# Designing a minibinder against Binding partner of ACD11 1

A phenylalanine projects from a helix of Binding partner of ACD11 1, a flowering-plant protein, with a tyrosine one turn away. A 76-residue minibinder faces this aromatic patch with its second and third helices. Every structure and binding outcome here is computed, and none comes from a measurement.

Target: MSVTTVKVSNVSLSAPEQHVEGYFSFSGEIEYVEMRSGDESSKIAYVTFKDSQGADNALLLSDAKIDGQSVVIAAATDYQLPPAASDPQESAGGSRSALQKVFSKRLQRKQEILA

Starting binder: SEEEDEKKKKELEREIKIAKRLIEEGEESSIRLFKRIRRIMRKFRELAKKFSKEELKDIKDMINEVFNLFLEFISQ

Co-folded model of the target and the binder:
Amino acid sequence: MSVTTVKVSNVSLSAPEQHVEGYFSFSGEIEYVEMRSGDESSKIAYVTFKDSQGADNALLLSDAKIDGQSVVIAAATDYQLPPAASDPQESAGGSRSALQKVFSKRLQRKQEILA
Amino acid sequence: SEEEDEKKKKELEREIKIAKRLIEEGEESSIRLFKRIRRIMRKFRELAKKFSKEELKDIKDMINEVFNLFLEFISQ
């Protein structure tokens, strides 16, 4: 049974998608992140990795905290990636994918301010 | 050997503490910090093959702390 998606419950309402993506980028290369409503005080993230090793690594981090709030990480065996997110084209597929892109943009912006 | 595995566990703890200090000091580039943290995660995976979850709980907690410090760092 090869799971590539984890369900992350109890995500802080104040935590942006980028923090969820950044947190899980350390586990593996991410294919897609989908944010959904949770209860009144939390939201849910479905994090799909390019392979099952990323999902397995994320599950090693049970009891994780994102933005100071403990989250629940579980395998999402019934999750289906939306067709538009399942790009049949080659992704460049680097382990530096989504976090590196967001991170480089923020660093570039800071450097432009200092100029 | 078990003695070598214990050395690797202690070495990883040291690497995590170094990453934490580098984030707090703000002198190392974000890309280098990301690569350092990914290396930490890779080494943690290798330890997880040899140590139980209970034996690695403190390291896991330290890794989570570093993850959150890094996220705060890139948000500023």

Each mutant is made from the best design so far, initially the starting binder, and compared with it. All substitutions are in the binder.

## Mutant 1: S30P/K60H

Would S30P/K60H be expected to bind less well than the starting binder?

Prediction: No, about as well. H60 still packs on target L61 and rests against D63, but lacks lysine's salt bridge to D63 and hydrogen bond to the S62 backbone. P30 gives up a faint contact with target F103. New hydrogen bonds from binder R45 and N64 may compensate. The starting binder stays.

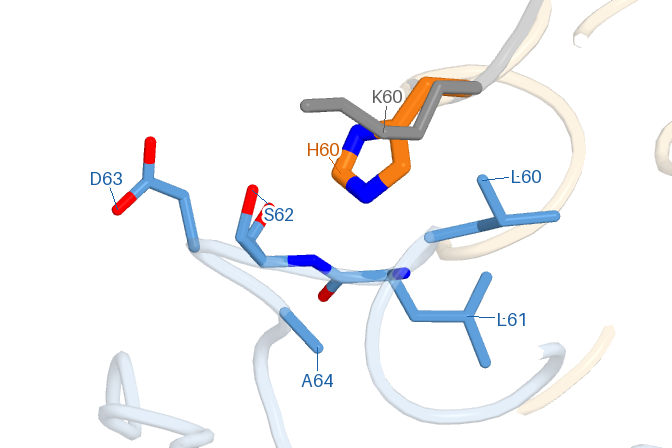
K60H near target L61, S62 and D63, with the old side chain gray, the new one orange and target residues blue. Throughout, dashed lines are the polar contacts of just the one model drawn; the text goes by what most predictions agree on, which may be fewer bonds.

## Mutant 2: F34N/L71R

Is F34N/L71R predicted to lose or gain affinity?

Prediction: It loses affinity, and its pose is uncertain. Binder F34 originally packs on target S25, F26 and L99, and L71 on G22 and Y23. Polar replacements probably suit these hydrophobic contacts poorly, though the two effects cannot be separated.

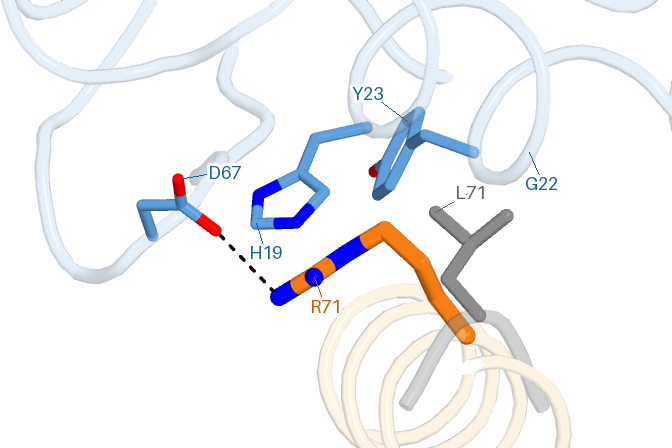
L71R near target H19, G22 and Y23.

## Mutant 3: S30I/F34W/L71Q

With S30I/F34W/L71Q, would the modelled complex be more or less stable?

Prediction: Less stable. The bulkier W34 keeps target F26 but loses S25 and L99. Q71 leaves G22 and Y23 to hydrogen-bond with the target's H19 backbone, while I30 only grazes L107. Binder N68 also loses its bond to the target's K65 backbone. One new hydrogen bond apparently cannot repay these losses.

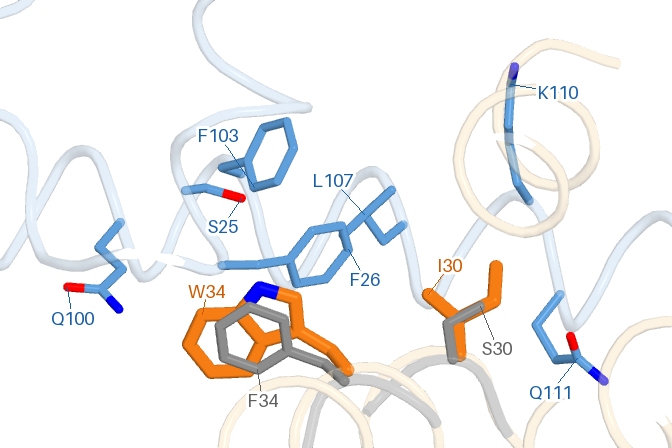
F34W and S30I near target S25, F26, F103 and L107.

## Mutant 4: F34Y/F67L

Is predicted binding better after F34Y/F67L, or not?

Prediction: Not better; about unchanged. Y34 keeps target F26 and trades S25 and L99 for F103. The smaller L67 still packs on target Y23 and F26 but no longer reaches L61. Preserving cover over both target rings may explain the tolerance. The starting binder stays.

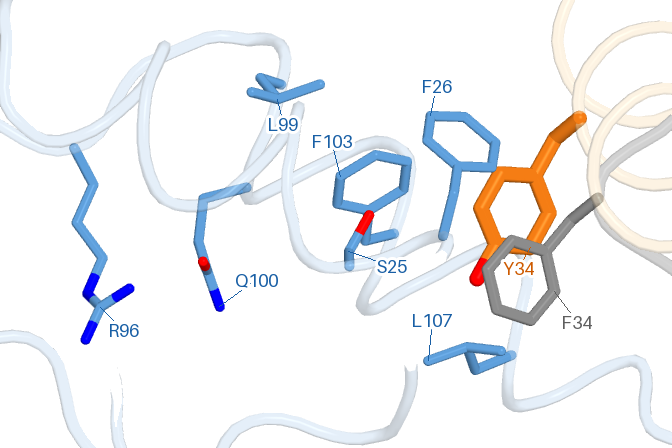
F34Y near target S25, F26, L99 and F103.

## Mutant 5: I31R/F34Y/N68H

Does I31R/F34Y/N68H count as a predicted gain, a loss or neutral?

Prediction: Loss. Y34 packs as in mutant 4, so suspicion falls on its companions. H68 merely brushes target K65, whose backbone accepted a hydrogen bond from the asparagine. R31 puts a charge beside the nonpolar target F103, where isoleucine had no steady contact.

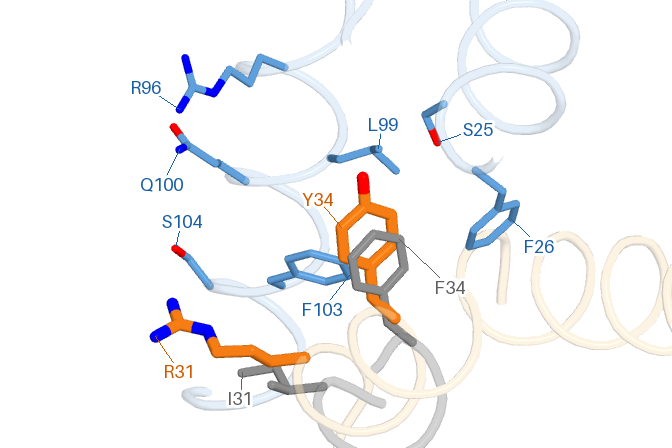
F34Y and I31R near target F26, L99 and F103.

## Mutant 6: F67W/N68I/F73R

Do the predictions argue for avoiding F67W/N68I/F73R?

Prediction: Yes, binding drops sharply, and no reliable pose emerges. Tryptophan may crowd the space F67 fills against target Y23, F26 and L61. Isoleucine's side chain cannot reproduce N68's hydrogen bond to the target backbone. F73 only grazed target K110, so contacts say little about R73.

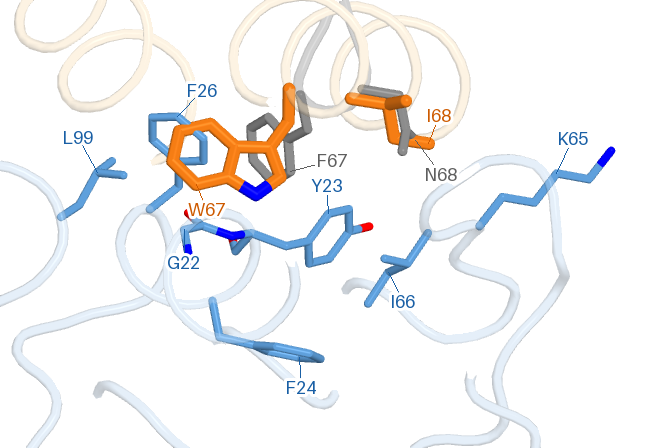
F67W and N68I laid onto the earlier pose, near target Y23, F26 and K65.

## Mutant 7: N64M/L71S/S75Y

Would N64M/L71S/S75Y be expected to bind less well than the starting binder?

Prediction: Yes, less well. M64 packs on target Y23, L61 and A64 but forfeits asparagine's hydrogen bond to Y23. The short S71 hardly reaches Y23. Y75 adds packing on target H19 and G22, apparently too little to make up for the missing bond and leucine.

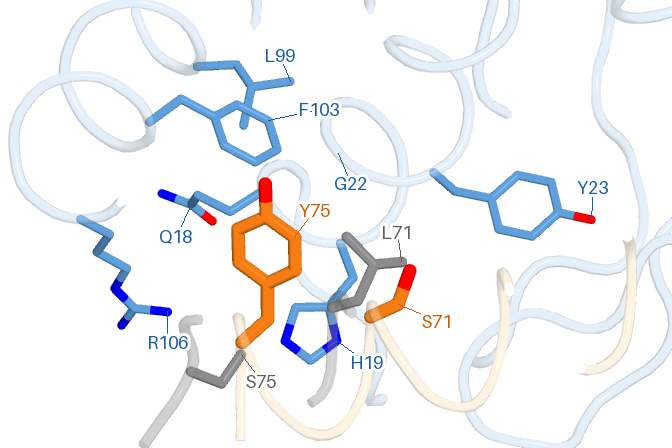
S75Y and L71S near target H19, G22 and Y23.

## Mutant 8: I37M/R38V/K60D

Is I37M/R38V/K60D predicted to lose or gain affinity?

Prediction: It loses a great deal, leaving no dependable pose. Binder I37 and R38 both originally pack on target F26, and R38 hydrogen-bonds to the S25 backbone. Valine may be too short to stand in, while D60 could repel target D63, the lysine's former salt-bridge partner.

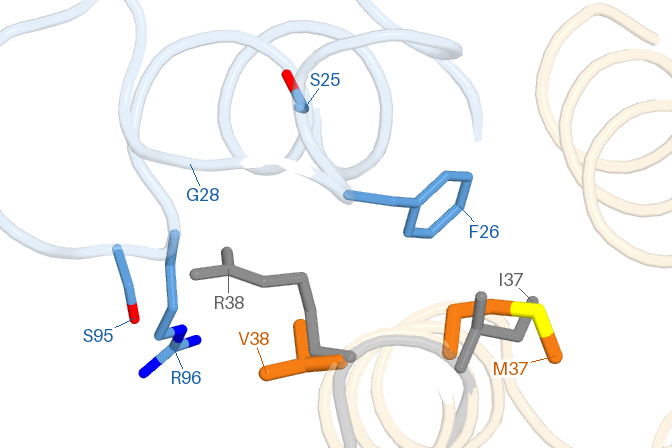
R38V and I37M laid onto the earlier pose, near target S25, F26 and G28.

## Mutant 9: I31H/R38M

With I31H/R38M, would the modelled complex be more or less stable?

Prediction: About equally stable. M38 loses the hydrogen bond to target S25 but still packs on F26, suggesting that a long, flexible side chain does much of arginine's job. Neither residue at binder position 31 makes steady contact. The starting binder stays.

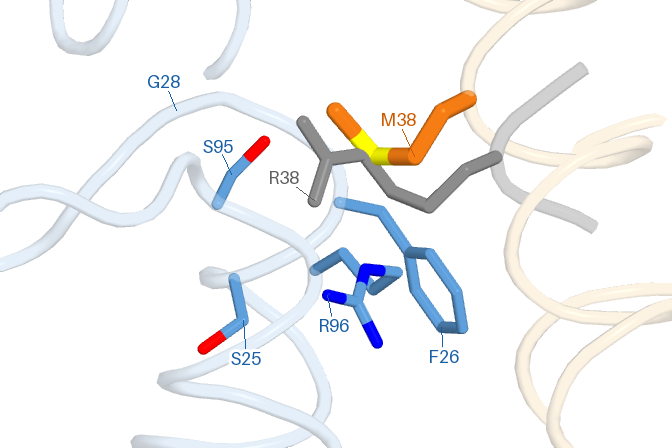
R38M near target S25, F26 and G28.

## Mutant 10: S1N/S30D/N64D

Is predicted binding better after S1N/S30D/N64D, or not?

Prediction: Better, yes. Where serine only grazed target F103, D30 packs on it and forms a salt bridge with R106. D64 keeps the hydrogen bond to target Y23, packs on that ring rather than A64, and adds a bond to the K65 backbone. Both carboxylates thus find donors, a plausible source of the gain, while N1 has no steady contact. Binder L71 also reaches target F26, though K60 loses its salt bridge. This becomes the best design so far.

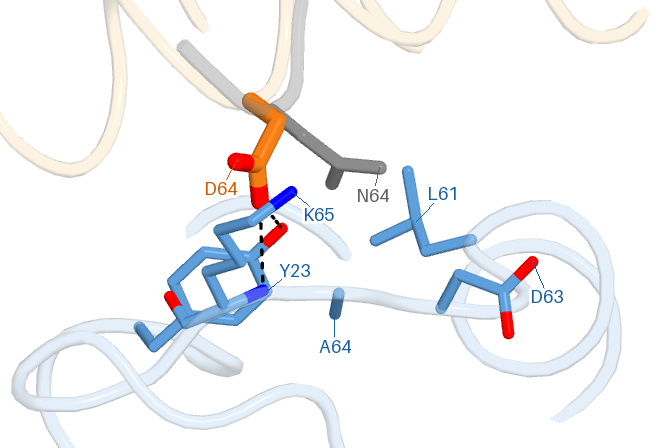
N64D near target Y23, A64 and K65.

## Mutant 11: K17E/F34R/F67Y

Does K17E/F34R/F67Y count as a predicted gain, a loss or neutral?

Prediction: A large loss. R34 lies against target F26 and F103, giving up S25 and L99, and Y67 keeps Y23 and F26 but loses L61. Position 17 makes no steady contact. The binder shifts, and its F44 leaves target L60, R45 loses a salt bridge with D56, and L71 moves from F26 toward H19. A charge among nonpolar rings is a plausible cause.

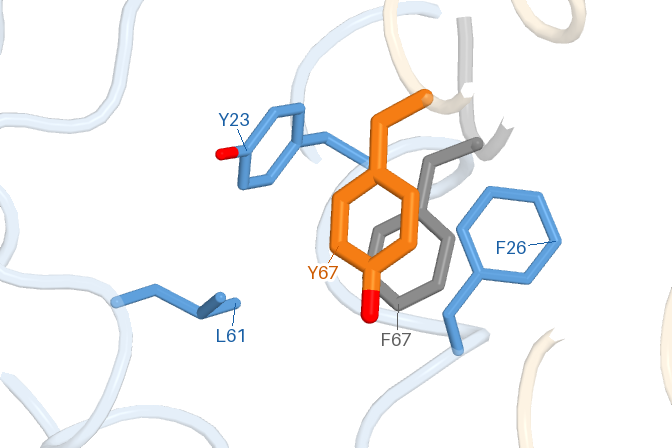
F67Y near target Y23, F26 and L61.

## Mutant 12: E25N/F34R/F67Y

Do the predictions argue for avoiding E25N/F34R/F67Y?

Prediction: Yes, binding falls steeply. Binder position 25 has no steady contact. R34 now hydrogen-bonds to target S25 but again misses L99, Y67 misses L61, and L71 loses F26. Two similar results implicate the shared F34R/F67Y pair without isolating either member.

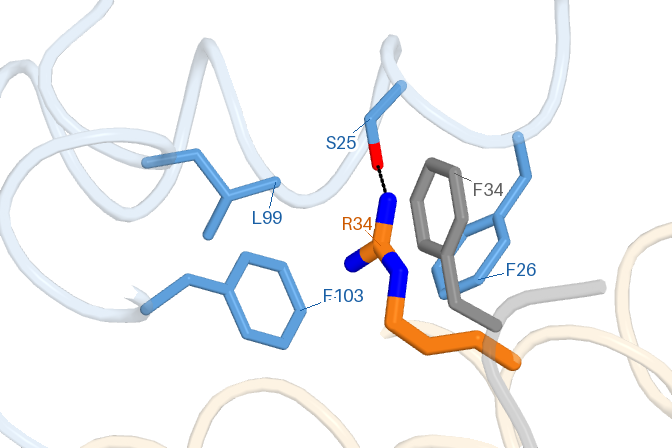
F34R near target S25, F26, L99 and F103.

## Mutant 13: R38Y/D64F/F67W

Would R38Y/D64F/F67W be expected to bind less well than the best design so far?

Prediction: Yes, far less well, and the pose cannot be trusted. The replaced R38 hydrogen-bonds to the backbone of target S25 and G28, and D64 to Y23 and the K65 backbone. Large rings are unlikely to preserve that network, and W67 may add crowding beside target Y23 and F26.

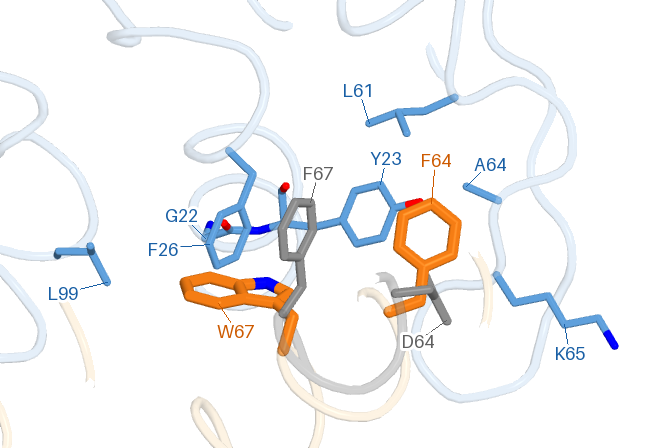
F67W and D64F near target Y23, F26, L61 and K65.

## Mutant 14: R38L/N68S/F73E

Is R38L/N68S/F73E predicted to lose or gain affinity?

Prediction: It loses heavily, with no convincing pose. Leucine cannot make R38's hydrogen bonds, and serine may be too short to reach the target's K65 backbone. E73 replaces a ring that only brushed target R106. Since mutant 9 tolerates M38, lost bonds at position 38 may not be the whole explanation.

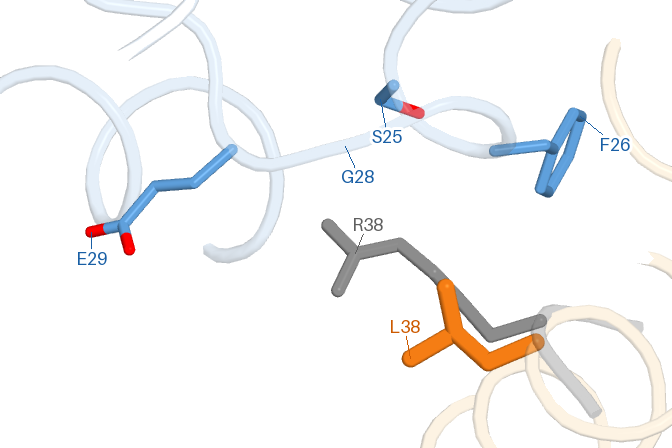
R38L laid onto the earlier pose, near target S25, F26 and G28.

## Mutant 15: K43N/A48S/F73A

With K43N/A48S/F73A, would the modelled complex be more or less stable?

Prediction: More stable. The backbone of A73 hydrogen-bonds to target R106, which phenylalanine only brushed, so removing the ring may let the arginine approach. S48 packs on target L60 as alanine did, position 43 has no steady contact, and binder R45 gains packing on target D56. No substitution can be credited alone, and all three carry forward into the new best design so far.

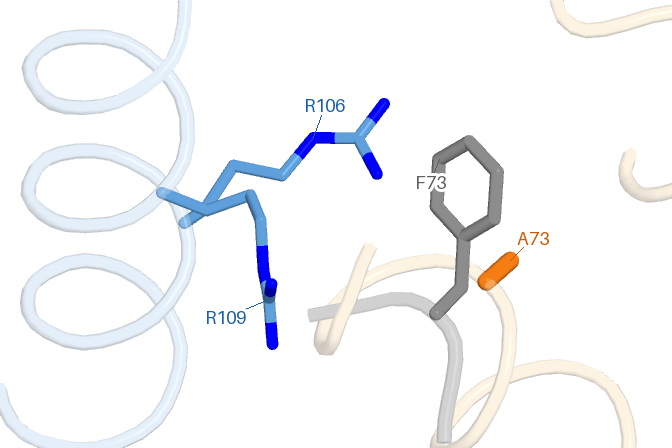
F73A near target R106 and R109.

## Mutant 16: I59V/F67Y

Is predicted binding better after I59V/F67Y, or not?

Prediction: No, it is worse. Y67 keeps phenylalanine's contacts with target Y23, F26 and L61, and position 59 has no steady target contact either way. Binder D64 stops packing on target Y23, but otherwise the contacts leave the decline unexplained.

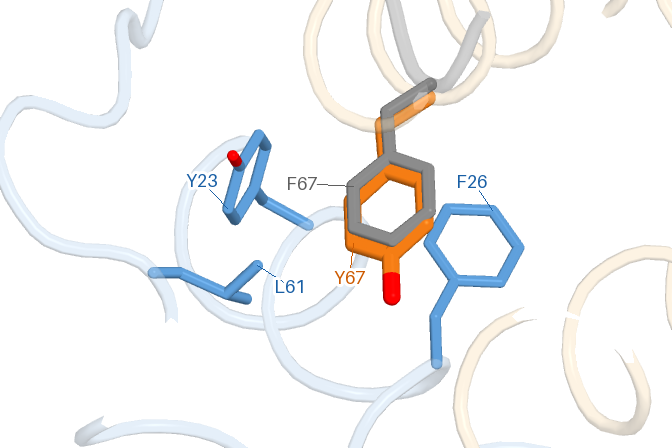
F67Y near target Y23, F26 and L61.

## Mutant 17: I37L/F67Y

Does I37L/F67Y count as a predicted gain, a loss or neutral?

Prediction: Gain. L37 packs on target F26 as isoleucine did, Y67 keeps Y23 and F26 while losing L61, and binder R38 gains a hydrogen bond to the target's G28 backbone. Mutant 16 has the same tyrosine, so the difference lies in having L37 and keeping I59. Leucine's shape may fit F26 better. Both substitutions carry forward.

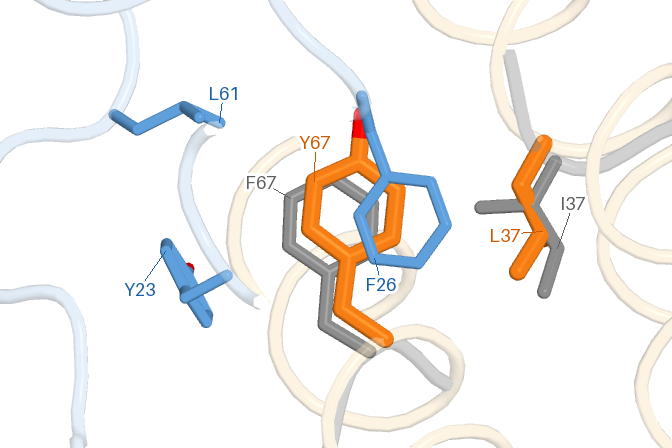
F67Y and I37L near target Y23, F26 and L61.

## What the target wants from a binder

The best design overall is mutant 17, which carries S1N/S30D/I37L/K43N/A48S/N64D/F67Y/F73A. It is predicted to bind far better than the starting binder, with a confidently modelled interface.

Final binder: NEEEDEKKKKELEREIKIAKRLIEEGEESDIRLFKRLRRIMRNFRELSKKFSKEELKDIKDMIDEVYNLFLEAISQ

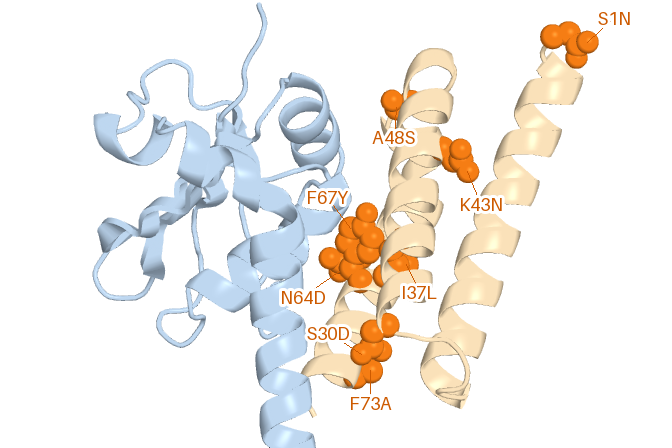
The final complex, with the target pale blue, the binder pale orange and side chains that differ from the start as orange spheres.

The predictions favor a largely hydrophobic collar around target F26 and Y23, built from binder F34, L37, Y67, F70 and L71 and the long side chain of R38. Position 34 suits phenylalanine or tyrosine, and 71 suits leucine. Position 67 accepts phenylalanine, leucine or tyrosine, depending on the accompanying substitutions. Nonpolar side chains extend the interface on both sides, with binder M41 and F44 on target L60, and I31 and I74 on F103.

Around this core, the predictions favor well-matched polar partners: binder D30 with target R106, R45 with D56, and D64 with Y23. Binder R38, K60, D64 and N68 hydrogen-bond to the target's backbone, although methionine at 38 and histidine at 60 are tolerated. A small residue at 73 accompanies one of the gains.

The predictions disfavor mutants with asparagine, arginine or tryptophan at binder position 34, polar residues at 71, tryptophan at 67, hydrophobic residues at 64, valine, leucine or tyrosine at 38, or a replacement for N68. Each of these comes with other substitutions, so they are patterns to avoid rather than isolated causes.